# Shaping a minibinder against the bacterial Doc toxin

A lone histidine sits among glutamates and aliphatic side chains in a mostly helical site on Doc, the bacterial death on curing toxin. An 87-residue minibinder was varied against this site, and each mutant was compared with the working design, the best one up to that point. All structures and binding effects here were computed, and only experiments could confirm them.

Target sequence: MKVIYTEQSLDSLEESLHFLIEEQELPLEKVLAIKTQLLDRADSLVTYSKTGQIEEYLEHLDKEHRRLIEGYFKIIYRIEGELIYITDFFDTRQNPEKMKG

Starting binder: MKEEALEALLELIESEGFFDNIGKDVKIEKDVKELFKNASEDIKKEIMSHFYRFMLRVSDSRTISPEKAKKYAEKFLKKVVELLKKQ

Backbone model:
Amino acid sequence: MKVIYTEQSLDSLEESLHFLIEEQELPLEKVLAIKTQLLDRADSLVTYSKTGQIEEYLEHLDKEHRRLIEGYFKIIYRIEGELIYITDFFDTRQNPEKMKG
Amino acid sequence: MKEEALEALLELIESEGFFDNIGKDVKIEKDVKELFKNASEDIKKEIMSHFYRFMLRVSDSRTISPEKAKKYAEKFLKKVVELLKKQ
Repeated sequence: MKVIYTEQSLDSLEESLHFLIEEQELPLEKVLAIKTQLLDRADSLVTYSKTGQIEEYLEHLDKEHRRLIEGYFKIIYRIEGELIYITDFFDTRQNPEKMKG
Repeated sequence: MKEEALEALLELIESEGFFDNIGKDVKIEKDVKELFKNASEDIKKEIMSHFYRFMLRVSDSRTISPEKAKKYAEKFLKKVVELLKKQ
């Protein structure tokens, strides 16, 4: 199994982490640690790919999107053969309609 | 780690030939560190905002290739020089 970080997921992560710095005034060091924690949690899917629950907000896409919870974030992913595509790092304090599959 | 981290990064880049291999498209003035120290608070804040985005993009090799990280560093440094020259 291999984890693939999509450009969509990385763009979403950057925007959310930037918001933490600029609007919530978290120190850069703390925000970088949050990034590392999210990436570490997503990398664990190489061994435990079906650990995440089905993400109900994305069921209409019919791709069996799953989620892990890490802090305030959902790590959204789908499994395709031996590949695990991370499709979003979604800050759960946002409108769920912004979640991406 | 705020402005001090940025000043350290700018000083390292000035003293190394970091952009020599990129060619002459990005030129870092020897006095960039001093220009930053003397910049207005508004200019410093804008530079720091770009620095935060740069760090978020290039931190952790799982999310970025070395080639792309180098391109983001170039864009960031060009922006810093541009903003410092506006004052």

## 1. L56->K

L56->K, in binder helix 3, greatly reduced predicted binding. The leucine had rested against target L17, H18 and I21. Lysine kept those neighbors and paired with target E14, but binder R53 lost its salt bridges to target E14 and E15 and its hydrogen bond to H18. The new charge probably suited this partly nonpolar patch poorly and competed with R53.

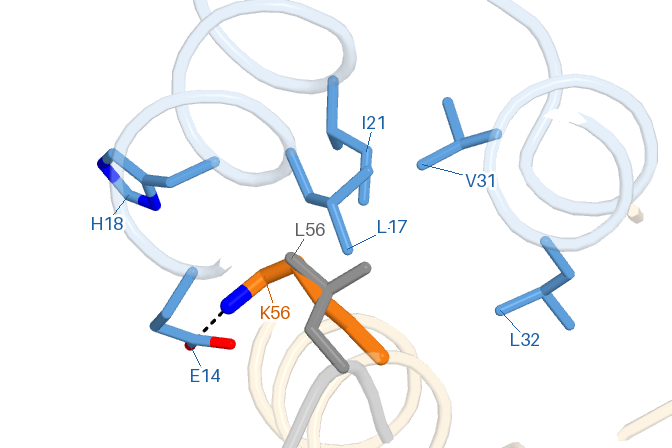
Binder L56->K, with the old side chain in gray, the new one in orange, and target residues including E14, L17, H18 and I21 in blue. Each close-up shows one of several predicted models, with close polar atoms joined by dashes; the discussion ignores those that don't recur across predictions.

## 2. R62->H

R62->H, in the binder loop after helix 3, was predicted to be severely damaging. Arginine had lain against target L39 and formed salt bridges with D40 and D43, whereas the mutant could not be placed reliably. Histidine, shorter and mostly neutral, presumably could not serve those aspartates.

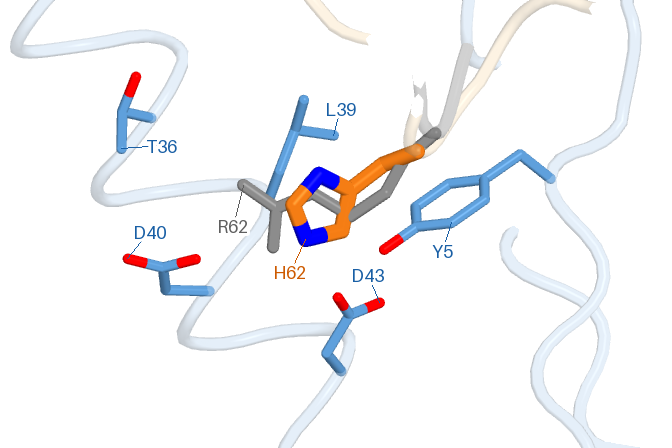
Binder R62->H beside target L39, D40 and D43.

## 3. S59->A + K68->R

Predicted binding was essentially unchanged by S59->A + K68->R, and the pair was not kept. In the loop, alanine traded serine's hydrogen bonds to target K35 for contact with target L32. In helix 4, arginine preserved lysine's salt bridge to target E7.

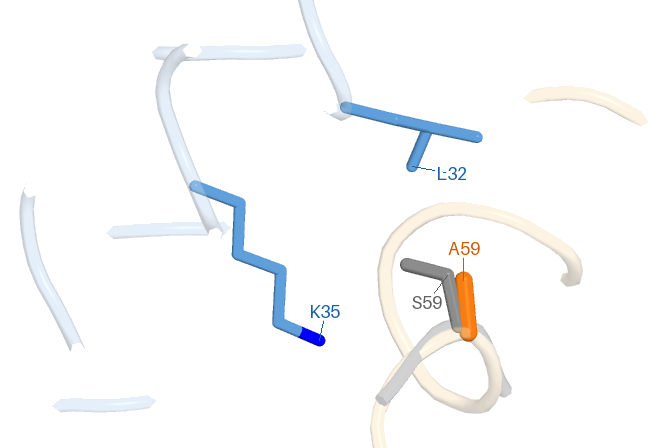
Binder S59->A near target L32 and K35.

## 4. D20->N + A39->L + Y52->R + S61->P

D20->N + A39->L + Y52->R + S61->P was predicted to be tolerated, but was not adopted. The three loop positions had no lasting target contact. In helix 3, arginine kept tyrosine's contact with target I21, lost L28 and paired with E22, which no longer hydrogen-bonded to binder S49. These changes may have offset one another.

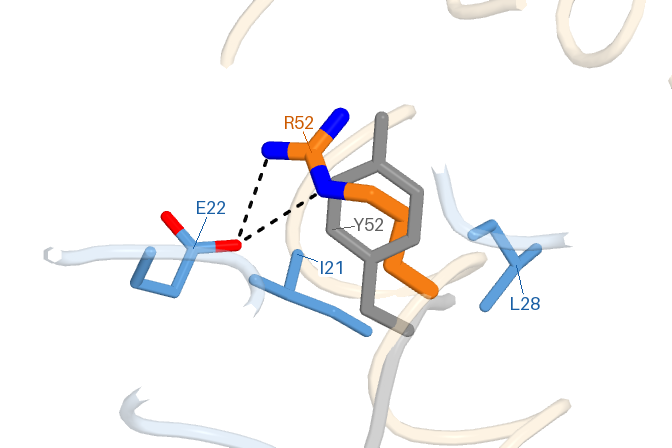
Binder Y52->R with target I21, E22 and L28.

## 5. N38->D

N38->D left predicted binding about the same, so the starting design stayed. Neither side chain at this binder loop position engaged the target steadily.

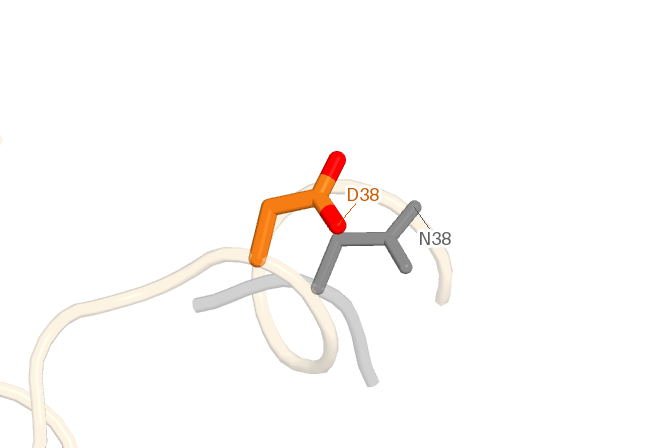
Binder N38->D, with no target residue near enough to draw.

## 6. L56->E + R57->P + S59->A + D60->H

L56->E + R57->P + S59->A + D60->H was computed to be highly unfavorable, and no dependable complex emerged. The original residues had touched target E14, L17, H18, I21, K35 and L39. Glutamate may have been repelled by target E14, while proline removed that residue's arginine partner and could have distorted helix 3. Their separate effects remained unknown.

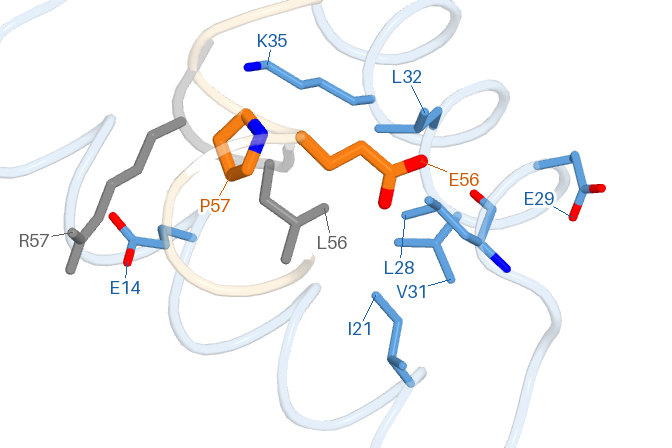
Binder L56->E + R57->P, overlaid on the earlier design's pose, near target E14, I21 and K35.

## 7. S59->N + R62->E

The loop substitutions S59->N + R62->E sharply reduced predicted binding, leaving the binder's placement uncertain. Serine had hydrogen-bonded to target K35, and arginine had paired with target D40 and D43. Charge reversal beside those aspartates was a plausible cause, although asparagine may have contributed.

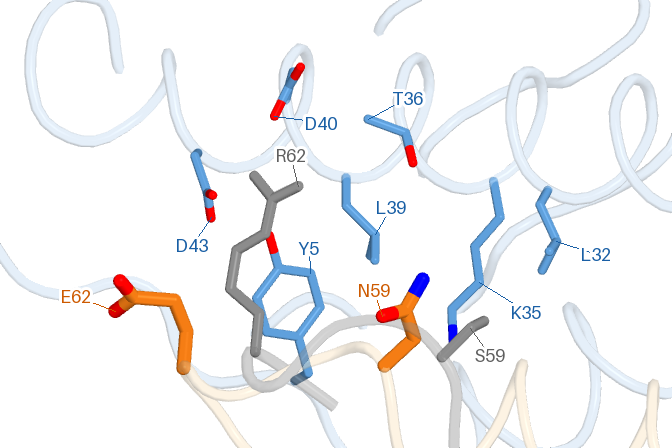
Binder S59->N + R62->E with target K35, L39, D40 and D43.

## 8. S49->N + M55->Y + L56->W + S59->F

S49->N + M55->Y + L56->W + S59->F, in and just after helix 3, was predicted to be damaging. Tyrosine and phenylalanine reached target L32, and tryptophan added contact with target E14. However, position 49 lost its hydrogen bond to target E22, binder Y52 left target I21, and binder R53 switched from target E14 and E15 to E22. The added bulk may have displaced useful interactions.

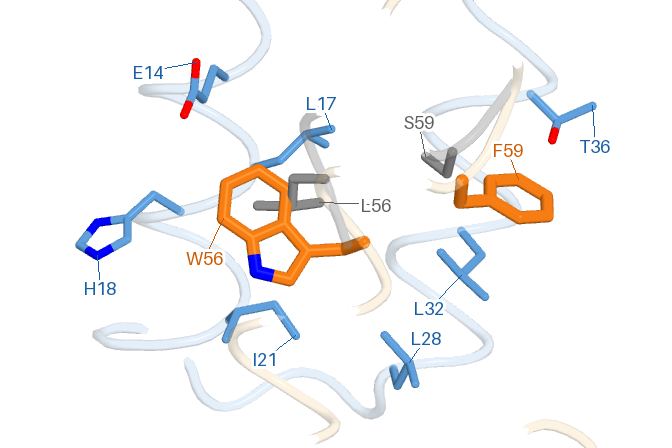
Binder L56->W + S59->F among target E14, L17, H18, I21 and L32.

## 9. Y52->W

With Y52->W, predicted binding was effectively unchanged, and tyrosine was retained. Both rings covered target I21 and L28, so the larger one apparently offered little extra, despite some rearranged contacts nearby.

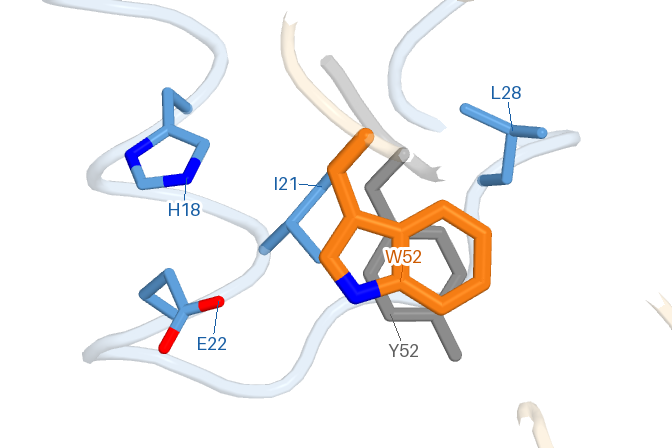
Binder Y52->W beside target H18, I21, E22 and L28.

## 10. D25->I

D25->I, in binder helix 2, improved predicted binding and entered the working design. Aspartate had made no persistent target contact, whereas isoleucine settled against target L32. Binder E29 also met target L28, while binder T63 lost its packing against target K35. A nonpolar side chain probably helped helix 2 cover the target's leucines.

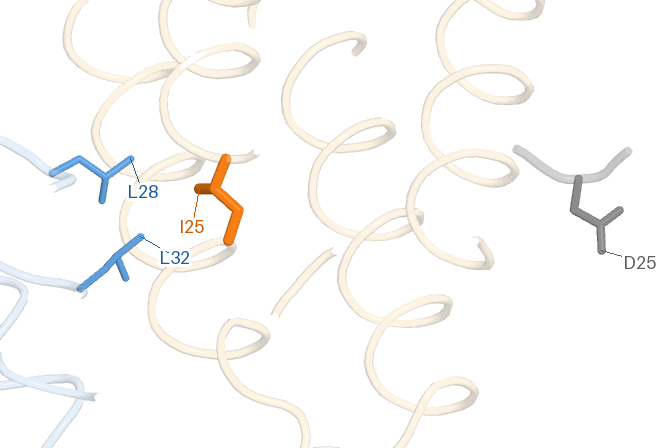
Binder D25->I near target L28 and L32, with the old binder overlaid on the new pose.

## 11. V26->A + Y52->G + R53->V + R62->I

V26->A + Y52->G + R53->V + R62->I was computed to be strongly unfavorable, with no trustworthy bound arrangement. It trimmed side chains that had touched target E29, I21 and L28, and removed arginines paired with target E14, E15, D40 and D43. Any of these losses could have mattered.

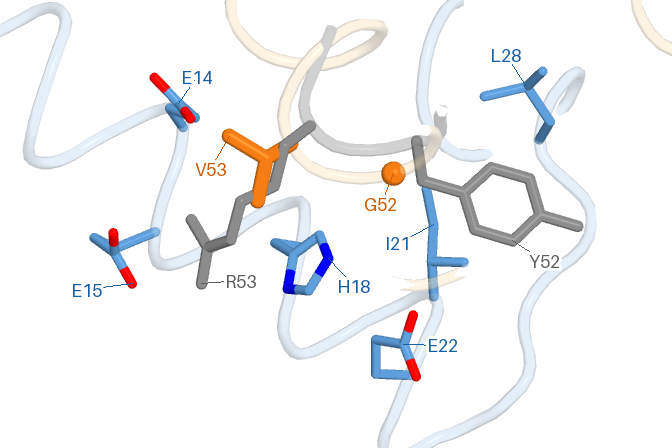
Binder Y52->G + R53->V, superimposed on the earlier design's pose, near target E14, E15, H18, I21 and L28.

## 12. E29->L + Y52->M

Predicted binding was reduced by the binder substitutions E29->L + Y52->M. Both original residues had touched target L28 and neither replacement did, although methionine still reached target I21. Binder I25 also lost target L32, suggesting that poorer coverage of the two leucines was responsible.

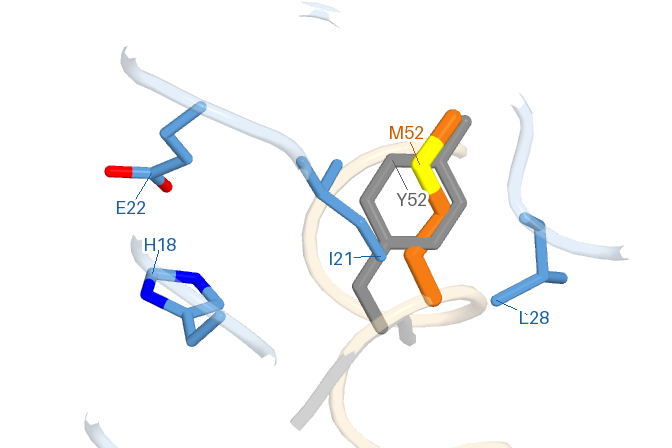
Binder Y52->M near target I21 and L28.

## 13. F19->L + M55->I

F19->L + M55->I was predicted to be advantageous, and both substitutions were carried forward. In helix 3, methionine had only grazed target L32, while isoleucine fitted against both L28 and L32. Binder loop position 19 had no steady target contact either way. Closer nonpolar packing was a likely explanation, but neither substitution was tested alone.

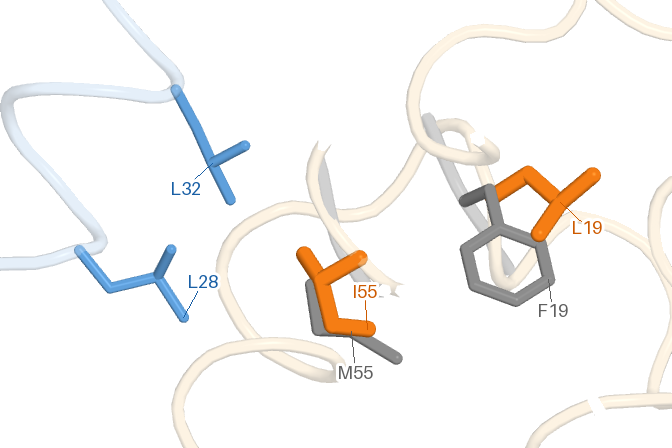
Binder F19->L + M55->I with target L28 and L32.

## 14. L56->Y + R57->N

L56->Y + R57->N, in helix 3, reduced predicted binding by a wide margin. Tyrosine gave up target H18 and I21 and leaned toward L13, E14 and K35. Asparagine lost arginine's salt bridges to target E7 and D11 and merely brushed E14, while binder R53 lost target E15. Both shape and charge matching probably suffered.

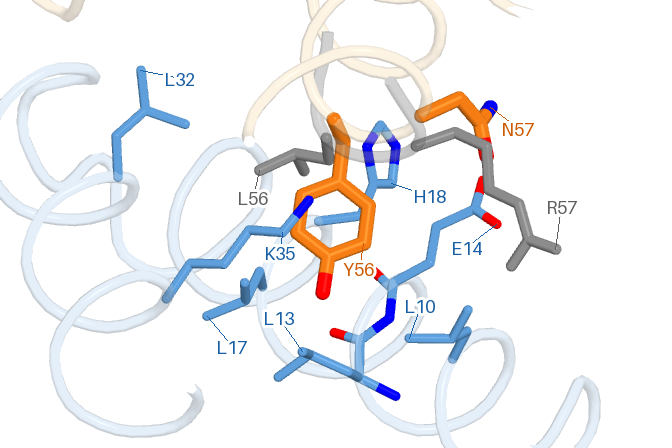
Binder L56->Y + R57->N among target L13, E14, L17, H18 and K35.

## 15. I13->V + V26->L + D31->A + N38->D

I13->V + V26->L + D31->A + N38->D was computed to be favorable, and this mutant became the working design. In helix 2, leucine kept valine's contact with target E29 and extended to L28. The other three positions made no sustained target contact. Binder S49 gained hydrogen bonds to target H18, although binder I22 lost target E29 and binder I55 lost target L32. Leucine's longer reach may have helped, but its effect was not isolated.

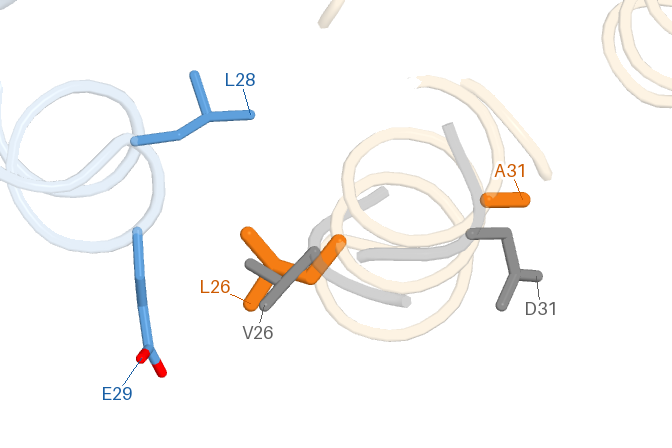
Binder V26->L + D31->A with target L28 and E29.

## 16. A39->L

A39->L was predicted to be tolerated, without a gain, and was left out. Neither alanine nor leucine in this binder loop held any lasting contact with the target.

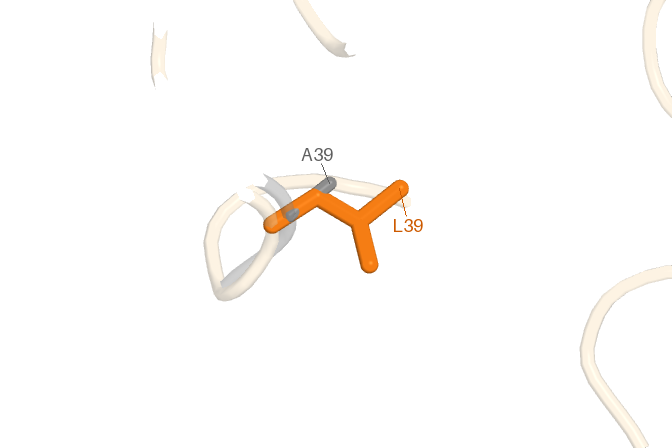
Binder A39->L, with no target residue within drawing range.

## 17. L26->K + R53->A + D60->P + R62->I

L26->K + R53->A + D60->P + R62->I was predicted to be very damaging. Lysine paired with target E29 but left L28, and proline kept target L39 while adding K35. Alanine only skimmed target E14 and H18, and isoleucine made no stable contact. The new interactions apparently could not replace the arginines' salt bridges to target E14, E15, D40 and D43.

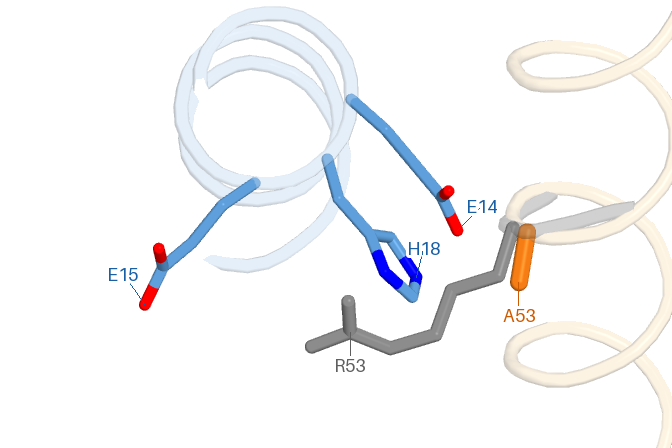
Binder R53->A facing target E14, E15 and H18.

## The final design

Mutant 15 was the best overall, with predicted binding greatly improved over the start and a confidently modelled interface. It carried I13->V + F19->L + D25->I + V26->L + D31->A + N38->D + M55->I.

Final binder: MKEEALEALLELVESEGFLDNIGKILKIEKAVKELFKDASEDIKKEIMSHFYRFILRVSDSRTISPEKAKKYAEKFLKKVVELLKKQ

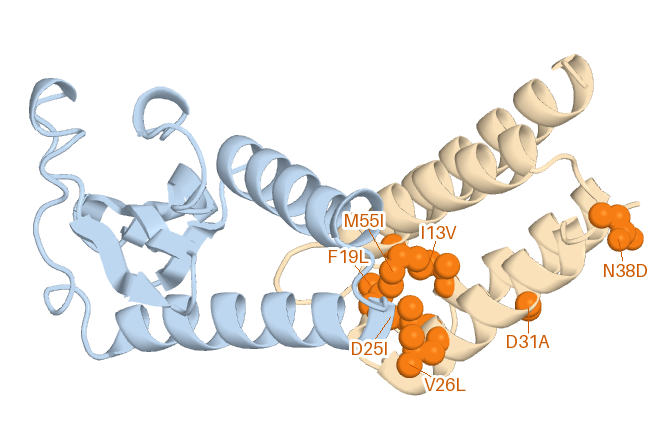
The whole final complex, with the target in pale blue, the binder in pale orange, and side chains that differ from the start as orange spheres.

## What Doc wants from a binder

The predictions favored positive side chains opposite the target's acidic residues. In the final model, binder R53 paired with target E14 and E15, binder R57 with target E7, D11 and E14, and binder R62 with target D40 and D43. The evidence was clearest for R62, the only one of these replaced alone. At binder position 68, either lysine or arginine reached target E7.

They also favored leucine at binder position 56, against target L17, H18 and I21, and a large residue at 52, where tryptophan or arginine could stand in for tyrosine. Every predicted improvement came with added aliphatic contact on target L28 or L32, from binder I25, L26 or I55, although only I25 was tested by itself.

The predictions argued against removing the interface arginines, placing charged or aromatic residues at binder position 56, or uncovering the target's leucines. Lone substitutions at binder loop positions 38 and 39, away from the target, offered no computed benefit.